Engineer: A tryptophan sits among the strands of this site, beside an acidic loop. The target is a nuclear transport factor 2 family protein from Ilumatobacter sp., and the design is a 68-residue minibinder.

Target: MAGDAHDTITRFWEIQDRGDYAPLADLFADDAQVVDPVYGTFTGGEAIAGFFTMMNTEMAKVGATFRLVDLAGDDEAAWAQWEVTTTDGRPPRQGVGVYRVSNGRLTYYKDYMNA

Starting design: DEEAERERRFLRRLRRFFRALFRMRLSGFSREQIKALLADILESVPPRYPGARAFVEAVEERFLRLFP

The predicted pose of the binder on its target:
């Protein structure tokens, strides 16, 4: 079996790089959980879809660009190190994500970000 | 065998990830965030990979000792 979690997060970054967050919701299971270090916890497909739609607006406000620094994973879990830069004069911030996949869909998506 | 080879590949990726993580210097992450992160990573290691679980436990133990 290929590394499903690794491949799913790779696809997540490919979609995100196209500049529209909203389609990312399609990668998630109906009972999944997203834990964002800024905006909190979103549980279930409807809430997660709302979160990614909101991200289009919120990230555009600050000119945010996310960069994948490193990705590790296997069939069930993946972990990413990433960086975000903005156009508002703030220094870059770093993050780490812990992700889980079941049946080809994300079930758990938690990011940690430094201050 | 095949399972042992899978674990060796998984552990190699995991070690590489931790090296990259520590190069980030963890500046600006709180002790509580780092503790939660390590516990979260440990929980995500498949139970069929006891060597990988032991590796993460050792990292966790060392962190807690150095930053009580």
């Amino acid at each position: 079996m290929a590394g499903d979690a690794h491949d799913t997060i790779t696809r997540f970054w490919e979609i995100q790089d196209r500049g529209d967050y909203a389609p990312l919701a399609d990668l998630f299971a109906d009972d999944a959980q997203v834990v964002d270090p800024v905006y909190g916890t979103f549980t279930g497909g409807e809430a997660i879809a709302g979160f990614f739609t909101m991200m289009n607006t919120e990230m555009a406000k600050v000119g945010a660009t996310f960069r994948l620094v490193d990705l590790a994973g296997d069939d069930e879990a993946a972990w990413a190190q990433w960086e975000v830069t903005t156009t508002d004069g703030r220094p870059p911030r770093q993050g780490v994500g812990v992700y889980r996949v079941s049946n080809g869909r994300l079930t758990y998506y938690k990011d940690y970000m430094n201050a | 065998d095949e399972e042992a080879e899978r674990e060796r590949r998984f552990l190699r990726r995991l070690r590489r990830f931790f090296r990259a993580l520590f190069r980030m210097r963890l500046s600006g992450f709180s002790r509580e965030q780092i503790k939660a992160l390590l516990a979260d990573i440990l929980e995500s290691v498949p139970p069929r990979y006891p060597g990988a679980r032991a590796f993460v436990e050792a990292v966790e133990e060392r962190f807690l000792r150095l930053f009580p």

How do they meet?

Analyst: Every structure and binding outcome here is a computed prediction rather than a measurement. That tryptophan is target W79, surrounded by F10, L14 and F17 from the binder's first helix and I41 and S44 from its second. Binder arginines pair with target D70, D75 and E76, while F29, in the loop between those helices, rests against target Y112, M113 and N114. Each variant is compared with the baseline, the best design so far.

Engineer: Claim: F10->H is a better binder than the baseline. Agree or disagree?

Analyst: Disagree; it's predicted to be about equal. Histidine keeps phenylalanine's packing against target D74 and W79 and also reaches G73. One flat ring seems to stand in for another, and the baseline keeps F10.

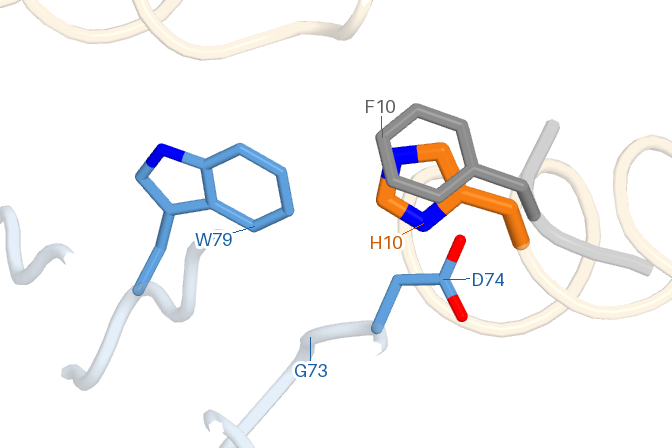
Binder F10->H beside target G73, D74 and W79, with the old side chain gray, the new one orange and target residues blue. Here and below, any dashes link polar atoms that lie close in one sampled model; the description keeps to bonds found in a majority of the models.

Engineer: Tag F17->M/F29->K as better, worse or a tie.

Analyst: Worse, and by a large predicted margin. Binder F17 covers target A72, W79, A80, Q81 and V96, and F29 covers the patch around target Y112. With both replaced, the binder has no reliable placement, so there are no new contacts to interpret. Losing broad aromatic surfaces is a plausible cause, but the blame can't be divided. Both phenylalanines stay.

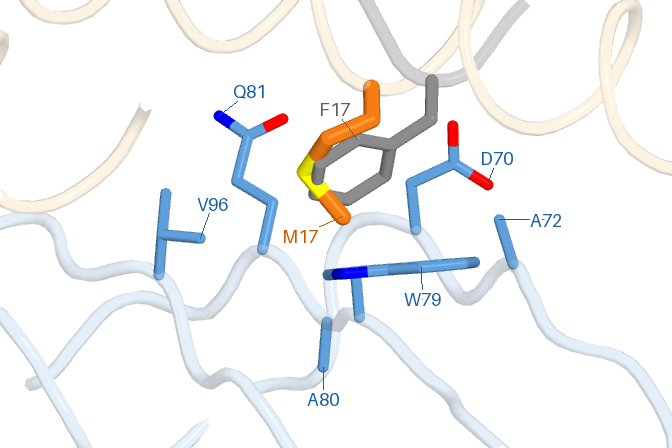
Binder F17->M with target D70, A72, W79, A80, Q81 and V96.

Engineer: Evaluate A20->V: better binder, worse binder, or equivalent?

Analyst: Equivalent in the predictions. On the first helix, alanine lies against target D70, whereas the branched valine meets target Q81. That looks like an even trade, and it isn't carried forward.

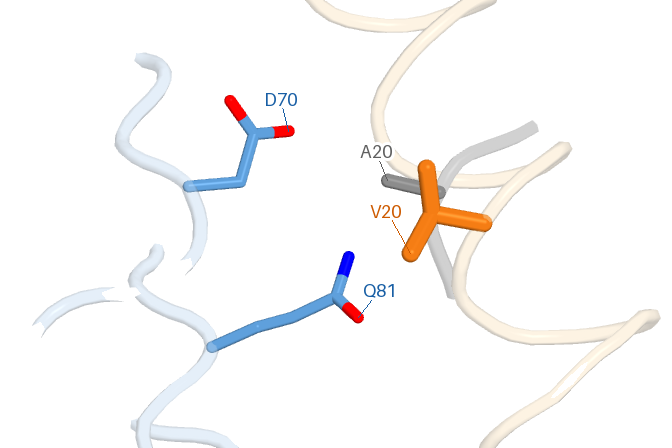
Binder A20->V near target D70 and Q81.

Engineer: If we swap in A20->S/M24->S, does the binder hold on any differently?

Analyst: Yes, it's predicted to hold on better, and this becomes the baseline. Binder S20 only grazes target D70 and Q81, and S24 gives up methionine's packing against target Q81 and Q94. Meanwhile, binder L21 gains contact with target Q81, and binder F29 with target G95. Small polar side chains on this stretch of helix may let their neighbors settle closer, though neither substitution can take the credit alone.

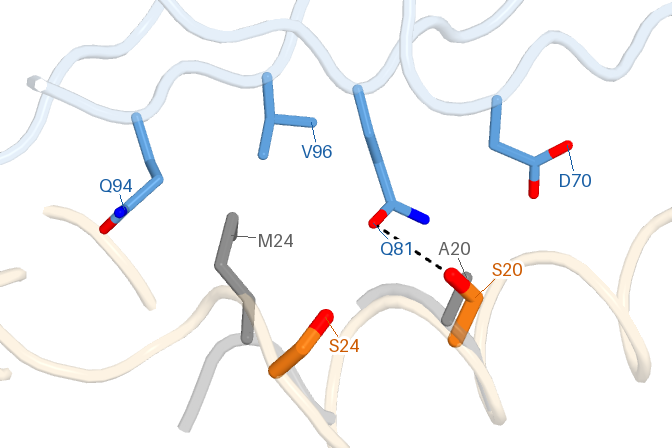
Binder A20->S/M24->S with target D70, Q81, Q94 and V96.

Engineer: Claim: S20->Y improves on that baseline. Agree or disagree?

Analyst: Disagree; computed binding is about equal. Tyrosine lies against target D70, which serine only brushes, but binder F29 loses its contact with target G95. There seems to be room for a large ring without any reward for it. S20 stays.

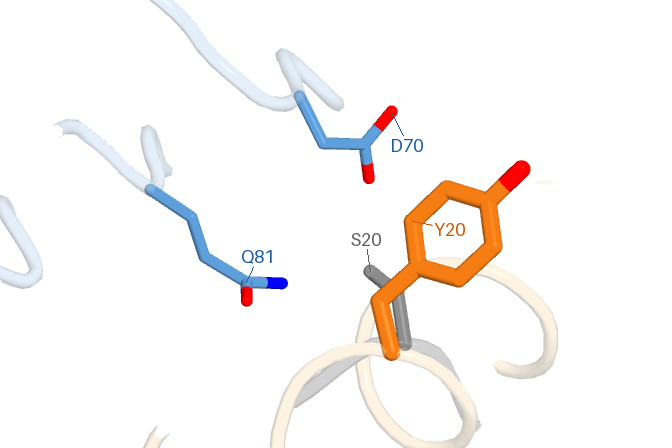
Binder S20->Y beside target D70 and Q81.

Engineer: How would you tag F17->Y/S44->D: better, worse or tie?

Analyst: Worse, as modelled. Binder Y17 keeps the ring's packing and adds a hydrogen bond to the backbone of target A80. Binder D44 trades serine's hydrogen bond to target W79 for packing against A77, W79 and R100, plus a salt bridge to that arginine. Stripping water from a hydroxyl or a charge may cost more than the new bonds repay. Either substitution could be responsible, and neither is kept.

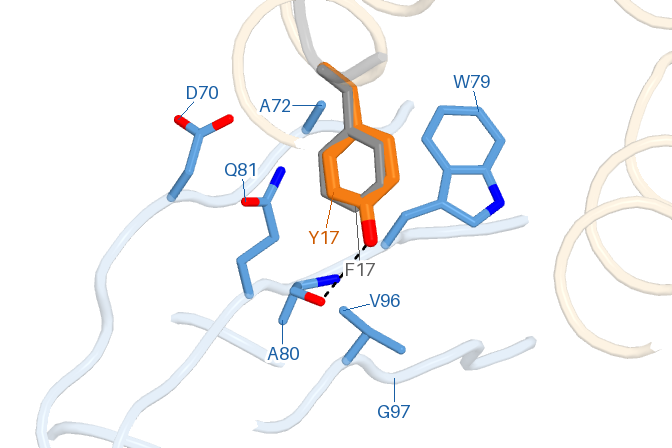
Binder F17->Y among target residues including A72, W79, A80 and Q81.

Engineer: Evaluate D1->M: better, worse or equivalent?

Analyst: Equivalent, by prediction. Neither residue at the binder's N-terminus makes lasting contact with the target, which may be why the chemistry matters little. Elsewhere, binder F10 gains contact with target G73, while binder R13 and R16 lose hydrogen bonds to the target backbone and binder F29 leaves target G95. The baseline stands.

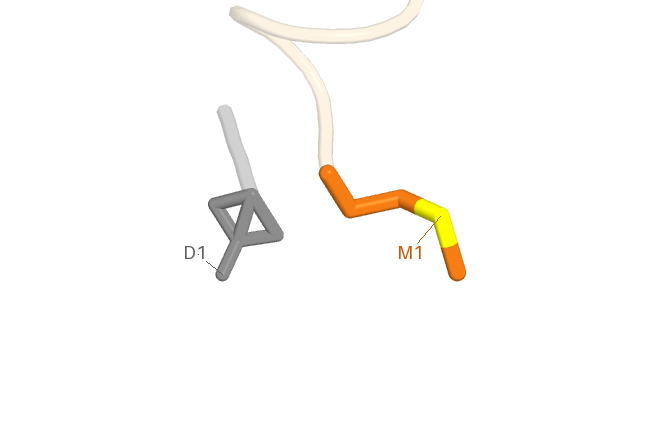
Binder D1->M, with no target residue near enough to be drawn.

Engineer: With Y49->R swapped in, does the hold change?

Analyst: Yes, the modelled hold is better, and R49 joins the baseline. In the loop after the second helix, tyrosine hardly reaches target D74, whereas arginine forms a salt bridge with it. Binder R48 also gains a bridge to target D75. Positive charge plausibly suits this acidic loop, but the bridges may be only part of the story: binder F10 and L21 gain packing too, while R13 and R16 lose hydrogen bonds.

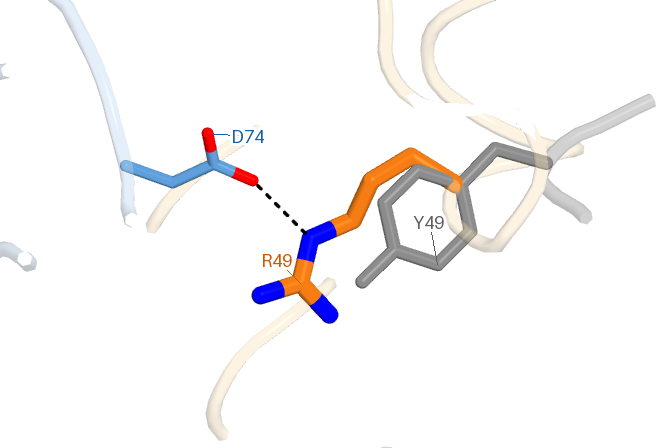
Binder Y49->R beside target D74.

Engineer: Claim: F10->L binds better than the baseline. Agree or disagree?

Analyst: Agree, it's predicted to bind better, so L10 is kept. Leucine touches the same target residues as phenylalanine, G73, D74 and W79, so its partners alone don't explain the gain. Nearby, binder R13 picks up target A72 and a hydrogen bond to the G73 backbone, while some contacts farther along the helix disappear. Perhaps a branched aliphatic side chain seats the helix better than the ring of phenylalanine or histidine.

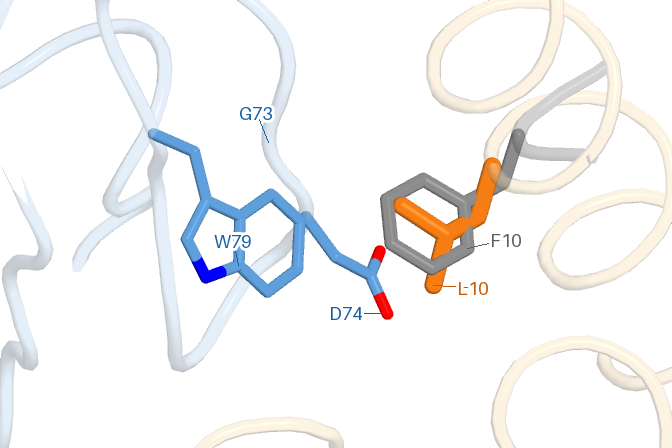
Binder F10->L against target G73, D74 and W79.

Engineer: Tag D40->E/E60->S: better, worse or tie.

Analyst: Better in the predictions, and both substitutions carry forward. On the second helix, E40 keeps aspartate's hydrogen bonds to target Y108 and Y112 and its packing against V98 and Y108. It no longer packs against Y112, but adds a salt bridge to target K110. Binder position 60, on the third helix, has no stable target contact either way. Glutamate's longer reach is an appealing explanation, though no variant separates the two substitutions.

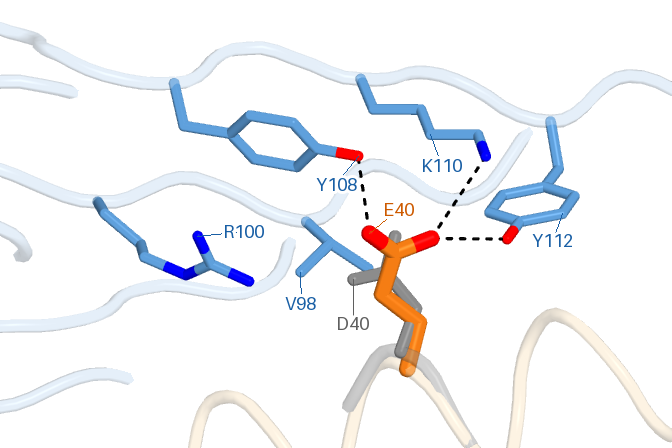
Binder D40->E with target V98, R100, Y108, K110 and Y112.

Engineer: Evaluate R16->K/R49->F: better binder, worse binder, or equivalent?

Analyst: Equivalent, as computed. Binder K16 preserves the salt bridge to target D70 but drops arginine's packing there and its hydrogen bond to the L71 backbone. Binder F49 merely skims target D74, so that bridge is apparently dispensable in this combination. New contacts, binder F17 with target L71 and binder S24 with target Q81, may compensate. Both arginines remain in the baseline.

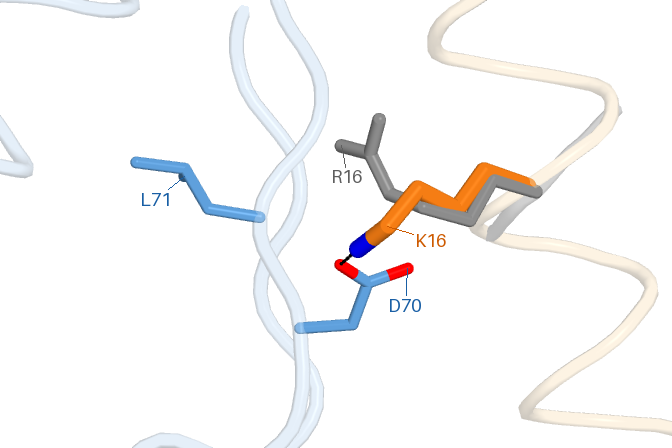
Binder R16->K beside target D70 and L71.

Engineer: If we swap in E40->P, does the binder hold on any differently?

Analyst: Yes, its predicted hold is far weaker. Proline rests against target Y112 but loses the hydrogen bonds to both target tyrosines and the bridge to K110. Binder Q33 also loses its bond to the backbone of target M113. Proline has no backbone amide hydrogen, so it may distort the helix as well as remove the carboxylate. E40 stays.

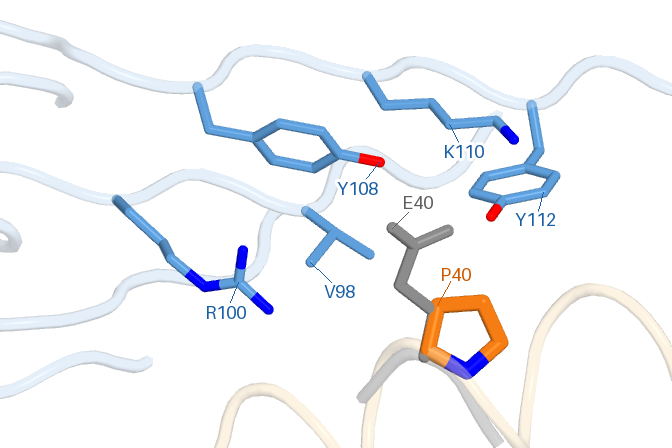
Binder E40->P with target V98, R100, Y108, K110 and Y112.

Engineer: Claim: R13->S beats the baseline. Agree or disagree?

Analyst: Disagree; expected binding is about equal. Serine still touches target A72 but gives up arginine's contact with H6 and its hydrogen bond to the G73 backbone. The backbone of binder A36 gains a bond to target Y112. This first-helix position seems not to need a long, charged side chain, though the baseline retains R13.

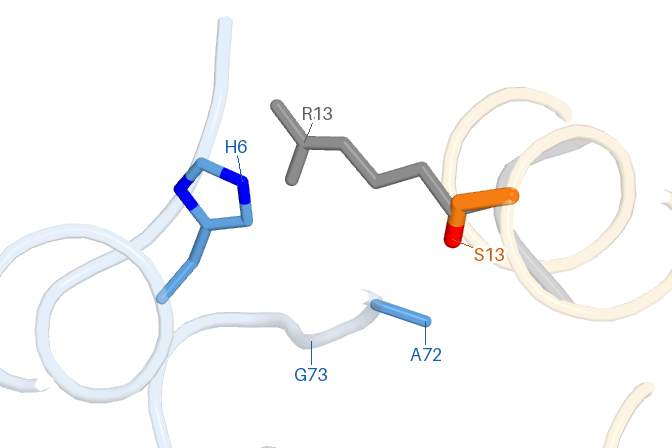
Binder R13->S near target H6, A72 and G73.

Engineer: Which tag fits F29->N: better, worse or tie?

Analyst: Worse, by prediction. Phenylalanine spans target Q94, G95, Y112, M113 and N114, while asparagine reaches only N114. Hydrogen bonds from binder Q33 to target M113 and from binder E40 to target Y112 also go, although binder L26 gains packing against target Q94 and V96. A small amide probably can't cover this patch or brace the neighboring helix. F29 stays.

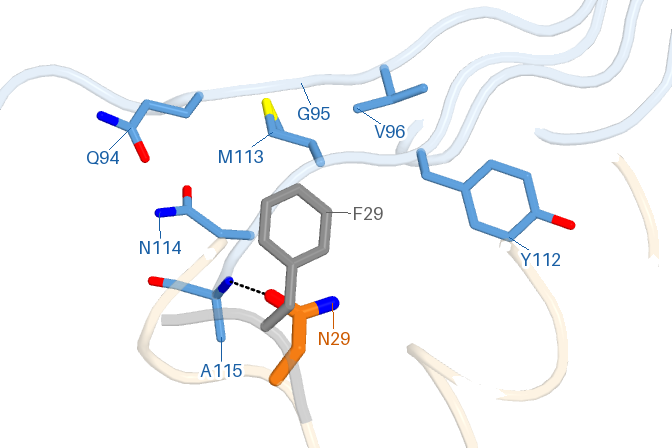
Binder F29->N among target residues including Q94, G95, Y112, M113 and N114.

Engineer: Does swapping in R13->S/F29->Y change the hold?

Analyst: Not really; it's modelled about the same as before. Binder S13 again touches only target A72. Binder Y29 keeps the ring against target Y112, M113 and N114, and replaces packing at Q94 and G95 with a hydrogen bond to the Q94 backbone. Since R13->S alone is a tie, tyrosine appears tolerated, suggesting that the ring is what asparagine lacks. Neither substitution is adopted.

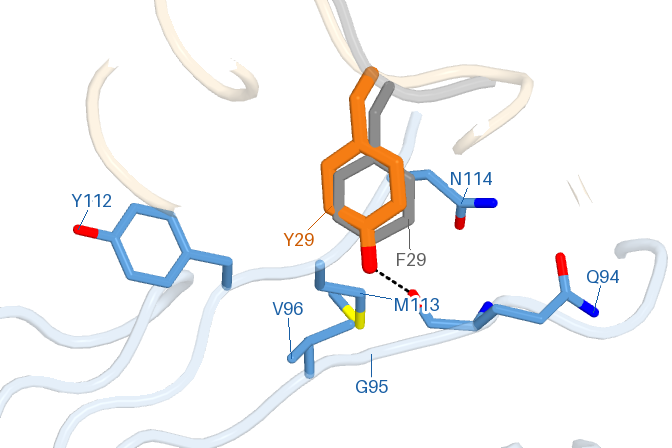
Binder F29->Y with target Q94, G95, V96, Y112, M113 and N114.

Engineer: Evaluate R6->N: better, worse or equivalent?

Analyst: Equivalent in predicted binding. Early in the first helix, asparagine loses arginine's salt bridge to target D75 and only brushes target A2. Binder R49 picks up a bridge to D75, which may cover the loss. The baseline keeps R6.

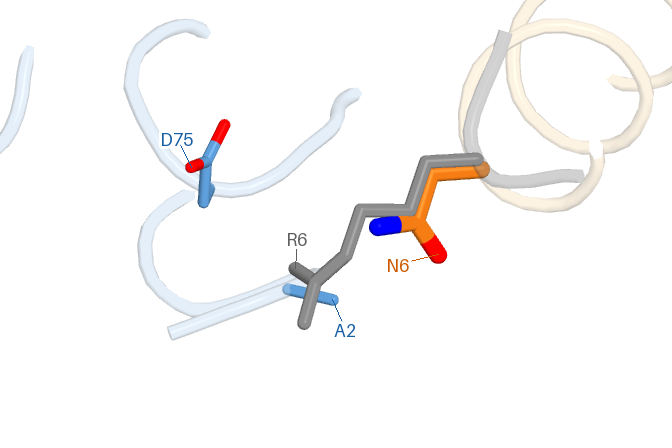
Binder R6->N near target A2 and D75.

Engineer: Which design comes out best overall?

Analyst: The one carrying F10->L/A20->S/M24->S/D40->E/Y49->R/E60->S. It's predicted to bind far better than the starting design, with a confidently modelled interface.

Final design: DEEAERERRLLRRLRRFFRSLFRSRLSGFSREQIKALLAEILESVPPRRPGARAFVEAVSERFLRLFP

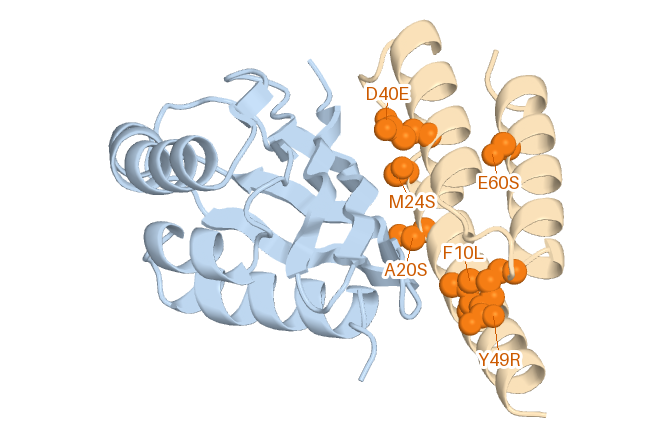
The whole final complex, with the target pale blue, the binder pale orange and side chains that differ from the start as orange spheres.

Engineer: What does this target want from a binder?

Analyst: The predictions favor a hydrophobic cluster around target W79, built from binder L10, L14, F17, I41 and V45, with S44 supplying a hydrogen bond. Leucine is preferred to phenylalanine at binder position 10. They also favor an aromatic ring at binder 29, against target Y112 through N114, and a carboxylate at binder 40, facing target Y108, K110 and Y112. Glutamate there is favored together with serine at 60, as are serines together at 20 and 24. Arginine at binder 49 suits the acidic loop, although individual arginine contacts around the rim often seem replaceable.

The predictions argue against proline at binder 40, a small polar residue such as asparagine at 29, removing the rings at 17 and 29 together, and pairing tyrosine at 17 with aspartate at 44 beside target W79.